The target is a restriction endonuclease.

Target sequence: MHKMTKATAIPQSVKVVVWARDNHQCVICGSPAGAPVAHVVRRSQGGKGIEQNIVTLCPLCHRLYDEGPLRDRERIYVRLVTHMKAFYPDWNREDMIYRKGAISC

Starting minibinder sequence: NKEQEELEEALESFDAKKYRKALRKVFKKRGKEEAYNIIMRAMEAAHERIRERGGEAEMRREKRSFYEVLKEVVEEAEAQ

The predicted pose of the binder on its target:
Amino acid sequence: MHKMTKATAIPQSVKVVVWARDNHQCVICGSPAGAPVAHVVRRSQGGKGIEQNIVTLCPLCHRLYDEGPLRDRERIYVRLVTHMKAFYPDWNREDMIYRKGAISC
Amino acid sequence: NKEQEELEEALESFDAKKYRKALRKVFKKRGKEEAYNIIMRAMEAAHERIRERGGEAEMRREKRSFYEVLKEVVEEAEAQ
């Protein structure tokens, strides 16, 4: 398994915690159809599968965030970051990204 | 299954102490892999029933305490 694939995959331990954090609801629209499988920083951009980067979205909001117009994606991003900062006050985008060869000394 | 039902009861009663006990029991009796599946199913079932009876406000009010208990127990289990 590639290190990036492993670092960006979402463990079950993360999914359960995220779902509880988000009250089993889509963070954007409140839908009970939300699932704890959306990356705030996209997996394709190296977004880690850690609780600080994973959020609960329903299928519609998830698709809009992944594939929607830039304006909508930017508006959703701001709301997601606001949500994350309520739980993780030191949240920042750079900490969410897997960096090949990064040294954590 | 008894462990899942106990979790659901704790969630539906909004009792964080009962939830902690039920969580620890699930991990002890079933192991981590099965425990996460059981916890996910219990949350889904309990939250659906709470929502059906109009309990969303209470669920939001208690959200932080249940989240903190779950995170504590998960961290304990992952440290094993």
């Amino acid at each position: 398994m590639h290190k990036m694939t492993k670092a960006t995959a979402i463990p079950q331990s993360v999914k359960v915690v995220v779902w509880a954090r988000d009250n089993h609801q889509c963070v954007i629209c409140g839908s009970p159809a939300g699932a704890p499988v959306a990356h705030v920083v996209r997996r394709s951009q190296g977004g880690k599968g850690i609780e600080q980067n994973i959020v609960t979205l329903c299928p519609l909001c998830h698709r809009l965030y992944d594939e929607g117009p830039l304006r909508d994606r930017e508006r959703i991003y701001v709301r997601l970051v606001t949500h994350m900062k309520a739980f993780y006050p030191d949240w920042n985008r750079e900490d969410m990204i897997y960096r090949k060869g990064a040294i954590s000394c | 299954n008894k462990e899942q039902e106990e979790l659901e009861e704790a969630l539906e009663s909004f009792d964080a102490k009962k939830y902690r006990k039920a969580l620890r029991k699930v991990f002890k009796k079933r192991g981590k892999e099965e425990a996460y599946n059981i916890i996910m199913r219990a949350m889904e079932a309990a939250h659906e029933r709470i929502r059906e009876r109009g309990g969303e406000a209470e669920m939001r009010r208690e959200k932080r305490s249940f989240y903190e208990v779950l995170k504590e127990v998960v961290e304990e289990a992952e440290a094993q």

Every structure and binding outcome here comes from prediction, and none has been measured.

## Trial 1: Positions 44, 63 and 71

We begin with E44F/K63W/K71L, and the result is a large predicted loss. The binder's F44 lies against target W19, as the glutamate did, and its W63 extends beyond target N23 to reach R21 and F87. But replacing K71 with leucine removes a salt bridge to target E51, and the binder's Y67 loses its hydrogen bond to that same glutamate. The added hydrophobic contact may be poor compensation for those polar interactions, though we cannot separate the three mutations.

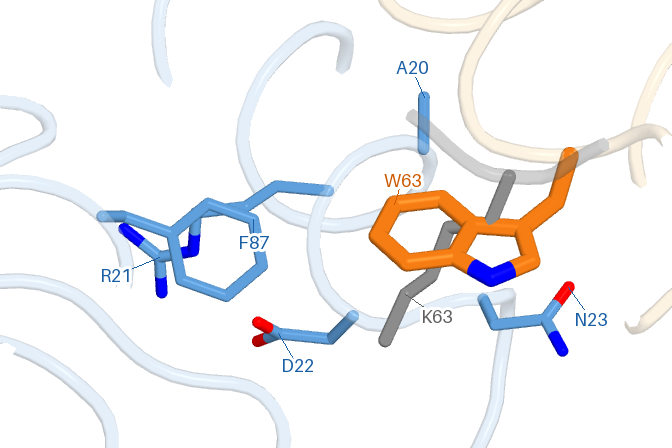
K63W near target R21, N23 and F87, with the old side chain in gray, the new one in orange and target residues in blue. Each close-up shows one of several predicted models, with close polar atoms joined by dashes; the discussion ignores those that don't recur across predictions.

## Trial 2: Positions 37, 40 and 67

N37S/M40L/Y67E is expected to be a much weaker binder, with no reliable placement on the target. In the starting design, N37 hydrogen-bonds to target Q12, and M40 rests on target K15, V16 and W19. The binder's Y67 nestles among target V17, A20, R21 and F87 and hydrogen-bonds to E51 and Y88. Exchanging that ring for a negative charge near E51 is a plausible cause, but it is not tested alone.

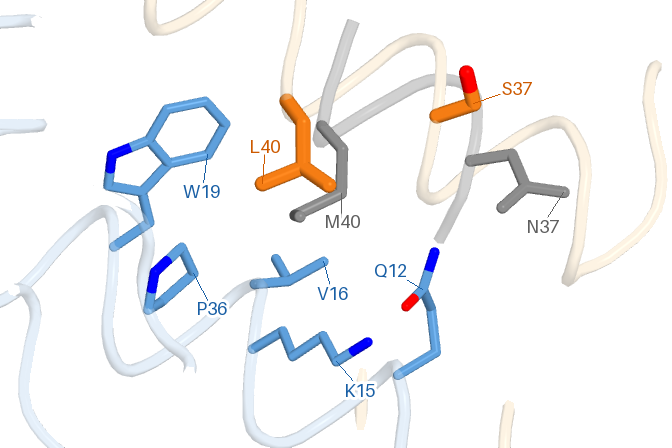
M40L and N37S with target Q12, K15, V16 and W19.

## Trial 3: Positions 36, 74 and 78

For Y36M/V74L/E78Y, the predicted effect is strongly negative. All three original side chains touch target S13, with Y36 also covering Q12 and V16, and V74 reaching V17. Losing one ring while adding bulk nearby could spoil the fit along this target helix. The variant's docking is too uncertain to tell us more.

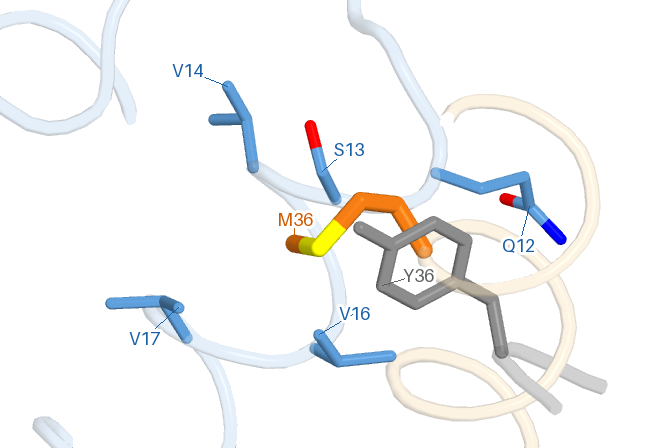
Y36M, laid onto the earlier design's pose, beside target Q12, S13, V16 and V17.

## Trial 4: Position 70

The single mutation L70P brings a large predicted loss. The leucine sits in the binder's fourth helix, against target V16 and V17. Proline lacks the backbone NH that a helix needs for hydrogen bonding, so it probably distorts the segment that also carries the binder's Y67 and K71. No dependable complex emerges.

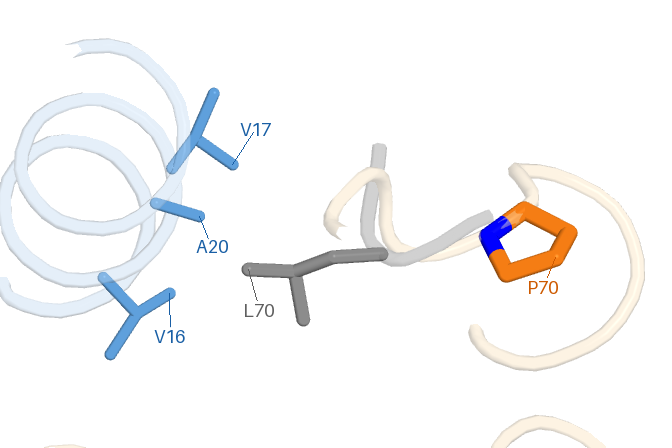
L70P, laid onto the earlier design's pose, next to target V16, V17 and A20.

## Trial 5: Positions 40 and 71

With M40F/K71R, we expect a weaker binder. The phenylalanine keeps the methionine's contacts and adds target Q12, while the arginine preserves the salt bridge to target E51. Look at the binder's Y67, though: it loses both its contact with target V17 and its hydrogen bond to E51. The larger side chains may subtly shift the fit. The starting design remains the running best.

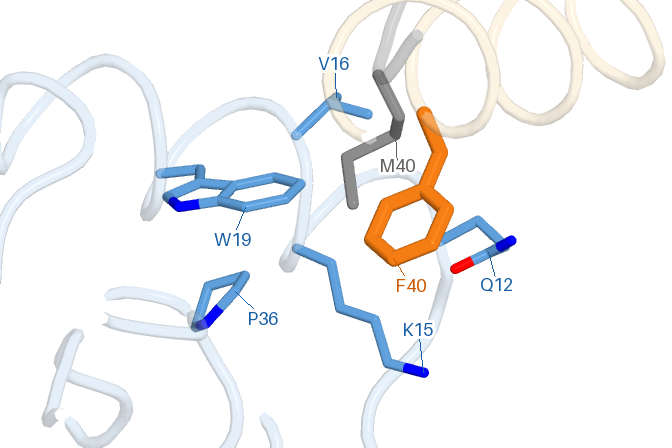
M40F among target Q12, K15, V16 and W19.

## Trial 6: Positions 51, 59 and 70

Next comes R51Q/M59D/L70R, a heavy predicted loss. Originally, the binder's R51 lies against target Q25 and P32, and its M59 against target N23. Both become shorter, while L70R brings a long, charged side chain to the hydrophobic patch at target V16 and V17. Burying that charge would be costly, although without a trustworthy pose this is only an inference.

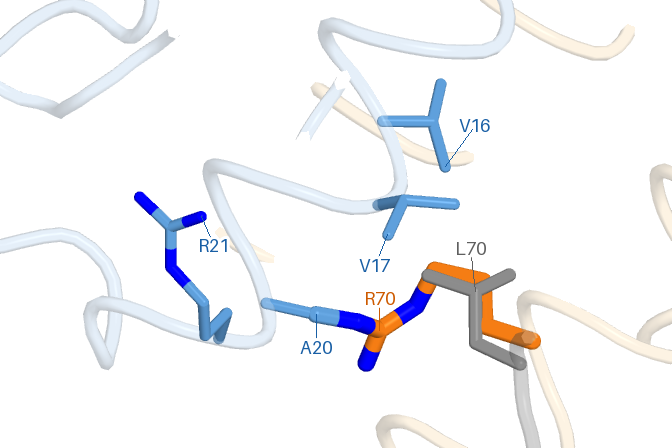
L70R facing target V16, V17, A20 and R21.

## Trial 7: Positions 40 and 43

M40L/M43F gives a predicted gain. Both positions are in the binder's third helix, facing target V16 and W19. L40 keeps the old contacts and adds target Q12, while F43 retains V16, W19 and A20 and extends to target H24. Less flexible hydrophobic side chains may suit this surface, enough to offset the loss of the binder's E44 packing with W19, L70 packing with V17 and Y67 hydrogen bond to E51.

We carry both mutations into the new running best, without knowing which matters more. Notice that M40L also appeared in trial 2, so a mutation cannot be judged by its group alone.

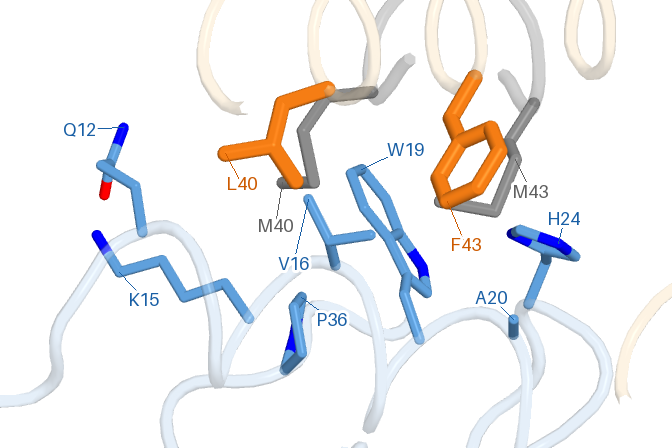
M40L and M43F with target Q12, K15, V16, W19, A20 and H24.

## Trial 8: Positions 63 and 70

The predicted effect of K63I/L70K is sharply negative, and the binder finds no convincing position. In the running best, K63 touches the polar target residue N23, and L70 touches the hydrophobic V16. The mutations reverse that matching. As in trial 6, a positive charge at binder position 70 is a suspect, but again it has company.

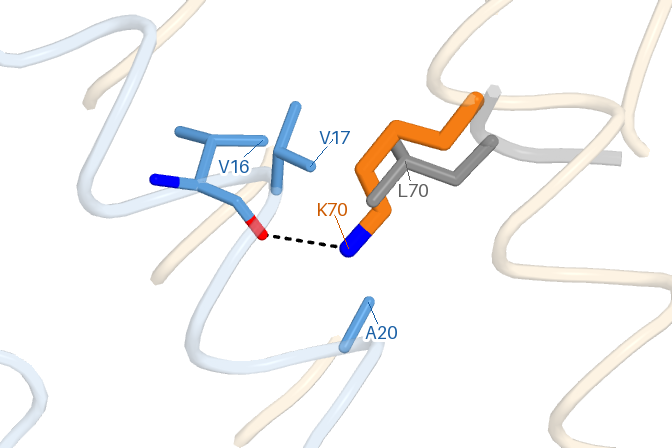
L70K alongside target V16, V17 and A20.

## Trial 9: Positions 36, 43 and 71

Y36G/F43M/K71E is expected to bind far more weakly. Glycine removes the ring covering target Q12, S13 and V16, and methionine undoes the recent change at binder position 43. K71E turns a salt bridge with target E51 into a likely repulsion. Since the starting design docks with M43, the other two mutations seem likelier reasons why this variant has no clear pose.

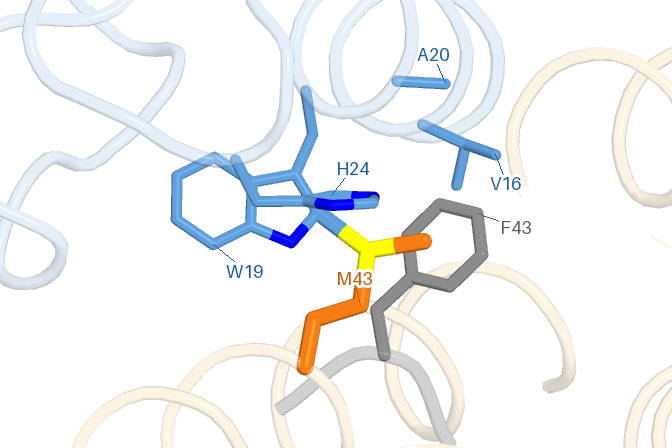
F43M with target V16, W19, A20 and H24.

## Trial 10: Positions 43 and 63

F43Y/K63G produces a large predicted loss. The binder's Y43 still meets target A20 and H24, but no longer packs against V16 or W19. Its added hydroxyl may sit poorly on that hydrophobic surface. Meanwhile, G63 only grazes target A20 and N23, and glycine can destabilize a helix. Either change could be responsible.

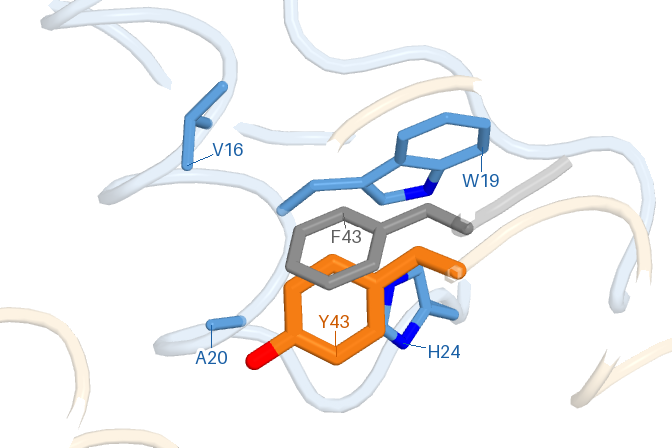
F43Y near target V16, W19, A20 and H24.

## Trial 11: Position 39

I39M on its own is expected to make a stronger binder. This third-helix position contacts target V16 both before and after, and the binder's L70 actually loses its packing against that valine. The contacts therefore don't explain the gain. Perhaps the unbranched methionine adapts better to the space, or favors the helix more than isoleucine does. M39 joins L40 and F43 in the running best.

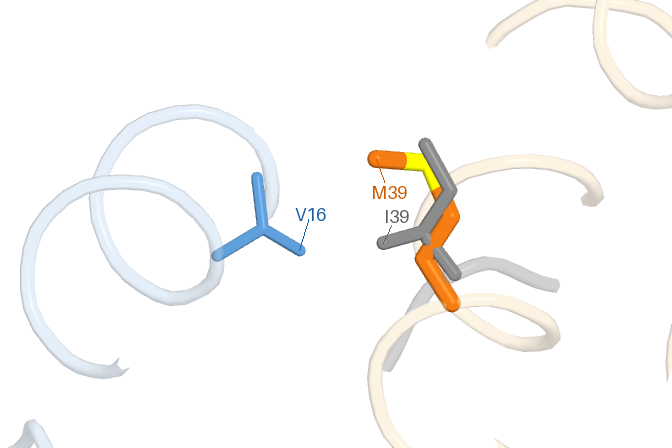
I39M beside target V16.

## Trial 12: Position 44

For E44T, the prediction is a large loss. The binder's glutamate only brushes target W19, and the threonine does the same, so the interface offers no explanation. Threonine is less favorable in helices, and the mutation also removes a charge, either of which might matter. A residue with little target contact is not necessarily free to change.

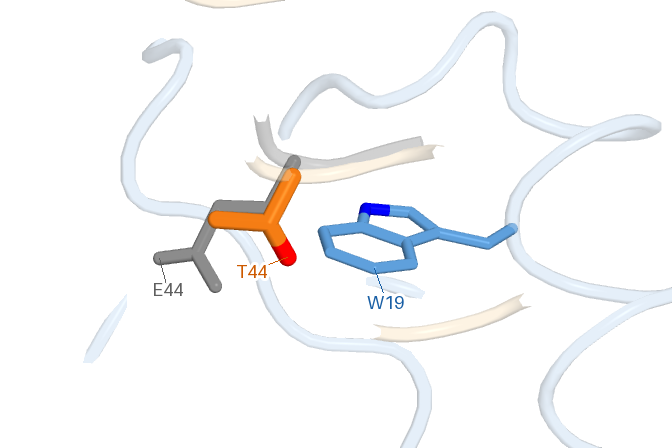
E44T beside target W19.

## Trial 13: Positions 43, 51 and 60

A steep predicted loss follows F43L/R51M/R60Y, with no settled binding arrangement. In the running best, F43 lies against target V16, W19 and H24, and R51 hydrogen-bonds to the backbone of target H24. Leucine offers less surface than the ring, and methionine's side chain cannot donate that hydrogen bond. The binder's R60 hardly reaches target N23, but we cannot rule out a contribution from its replacement.

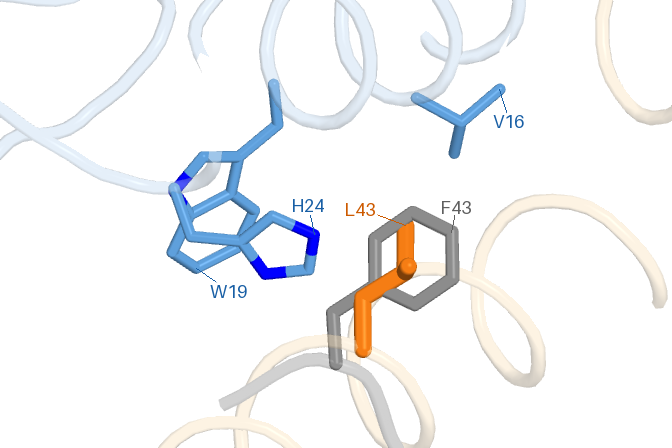
F43L with target V16, W19 and H24.

## Trial 14: Positions 44 and 60

E44T/R60K is expected to be a far weaker binder. Binder positions 44 and 60 stay at the fringe, skimming target W19 and N23 respectively, while the binder's F43 loses its packing against W19. Because E44T alone already gives a large predicted loss, we learn little about R60K.

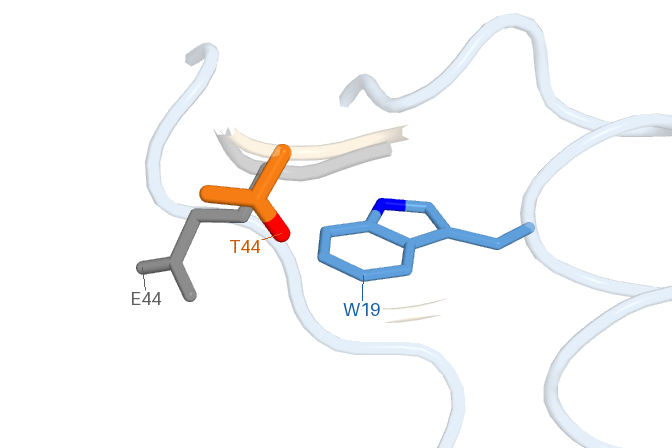
E44T next to target W19.

## Trial 15: Positions 26, 52 and 70

With V26L/E52A/L70T, the predicted effect is positive. Binder positions 26 and 52 make no lasting target contact before or after. At position 70, a leucine that now only grazes target V16, V17 and A20 becomes a threonine resting on A20. The binder's F66 also settles against A20, and the M59 backbone gains a hydrogen bond to target N23. In exchange, binder F43 loses its packing with target H24, and binder K71 with target V17.

A small, uncharged residue at 70 may let the fourth helix sit more snugly, though the other mutations could act through the binder's fold. All three enter the running best.

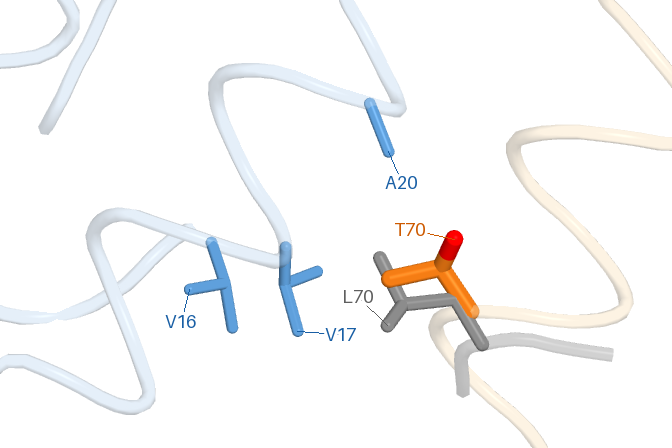
L70T with target V16, V17 and A20.

## Trial 16: Positions 16, 47 and 60

A16P/H47S/R60K comes out as a predicted loss. The binder's S47 still touches target H24 but lacks the hydrogen bond that H47 made to it. The bonds from binder R51 to the H24 backbone and from the binder's M59 backbone to target N23 disappear too. New packing, from binder F43 and F66 onto H24 and from V74 onto target S13, apparently does not compensate. Binder position 60 remains peripheral, while P16, away from the interface, could disturb the second helix.

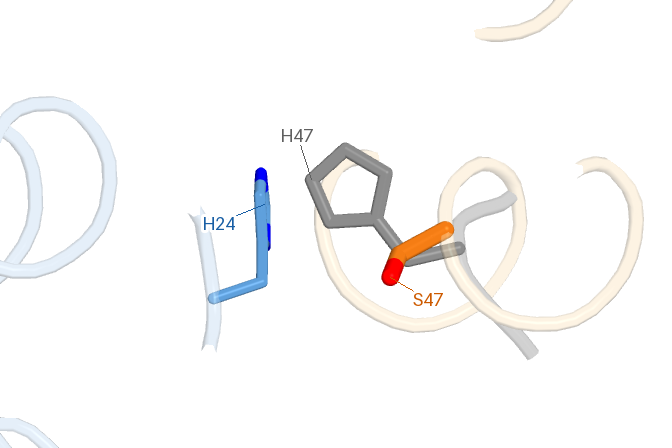
H47S beside target H24.

## What this target wants

The best design overall comes from trial 15 and carries V26L/I39M/L40 in place of M40, along with M43F/E52A/L70T. It is expected to be a much stronger binder than the starting design, and its interface is predicted with confidence.

Final sequence: NKEQEELEEALESFDAKKYRKALRKLFKKRGKEEAYNIMLRAFEAAHERIRARGGEAEMRREKRSFYEVTKEVVEEAEAQ

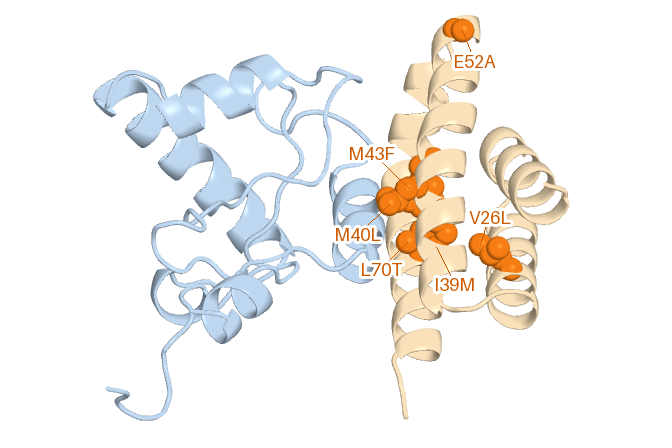
The final complex, with the target in pale blue, the binder in pale orange and side chains that differ from the start as orange spheres.

The predictions favor hydrophobic coverage of the target helix bearing V16, V17, W19 and A20. From its third helix, the binder supplies an aromatic Y36, a flexible M39, an aliphatic L40 and the nonpolar ring of F43. From its fourth, F66, Y67 and a compact T70 gather around target A20, with V74 against target V17.

Around that core, the favored design has specific polar partners: binder N37 for target Q12, binder H47 and R51 for target H24, and a positive K71 for target E51. The binder's K63 side chain and M59 backbone meet target N23.

The clearest things to avoid are proline at binder position 70 and threonine at 44, each a large predicted loss by itself. Evidence from combined mutations also argues, less directly, against a positive charge at 70, removing the rings at 36 or 67, adding a hydroxyl at 43, and giving up the polar interactions with target H24 and E51.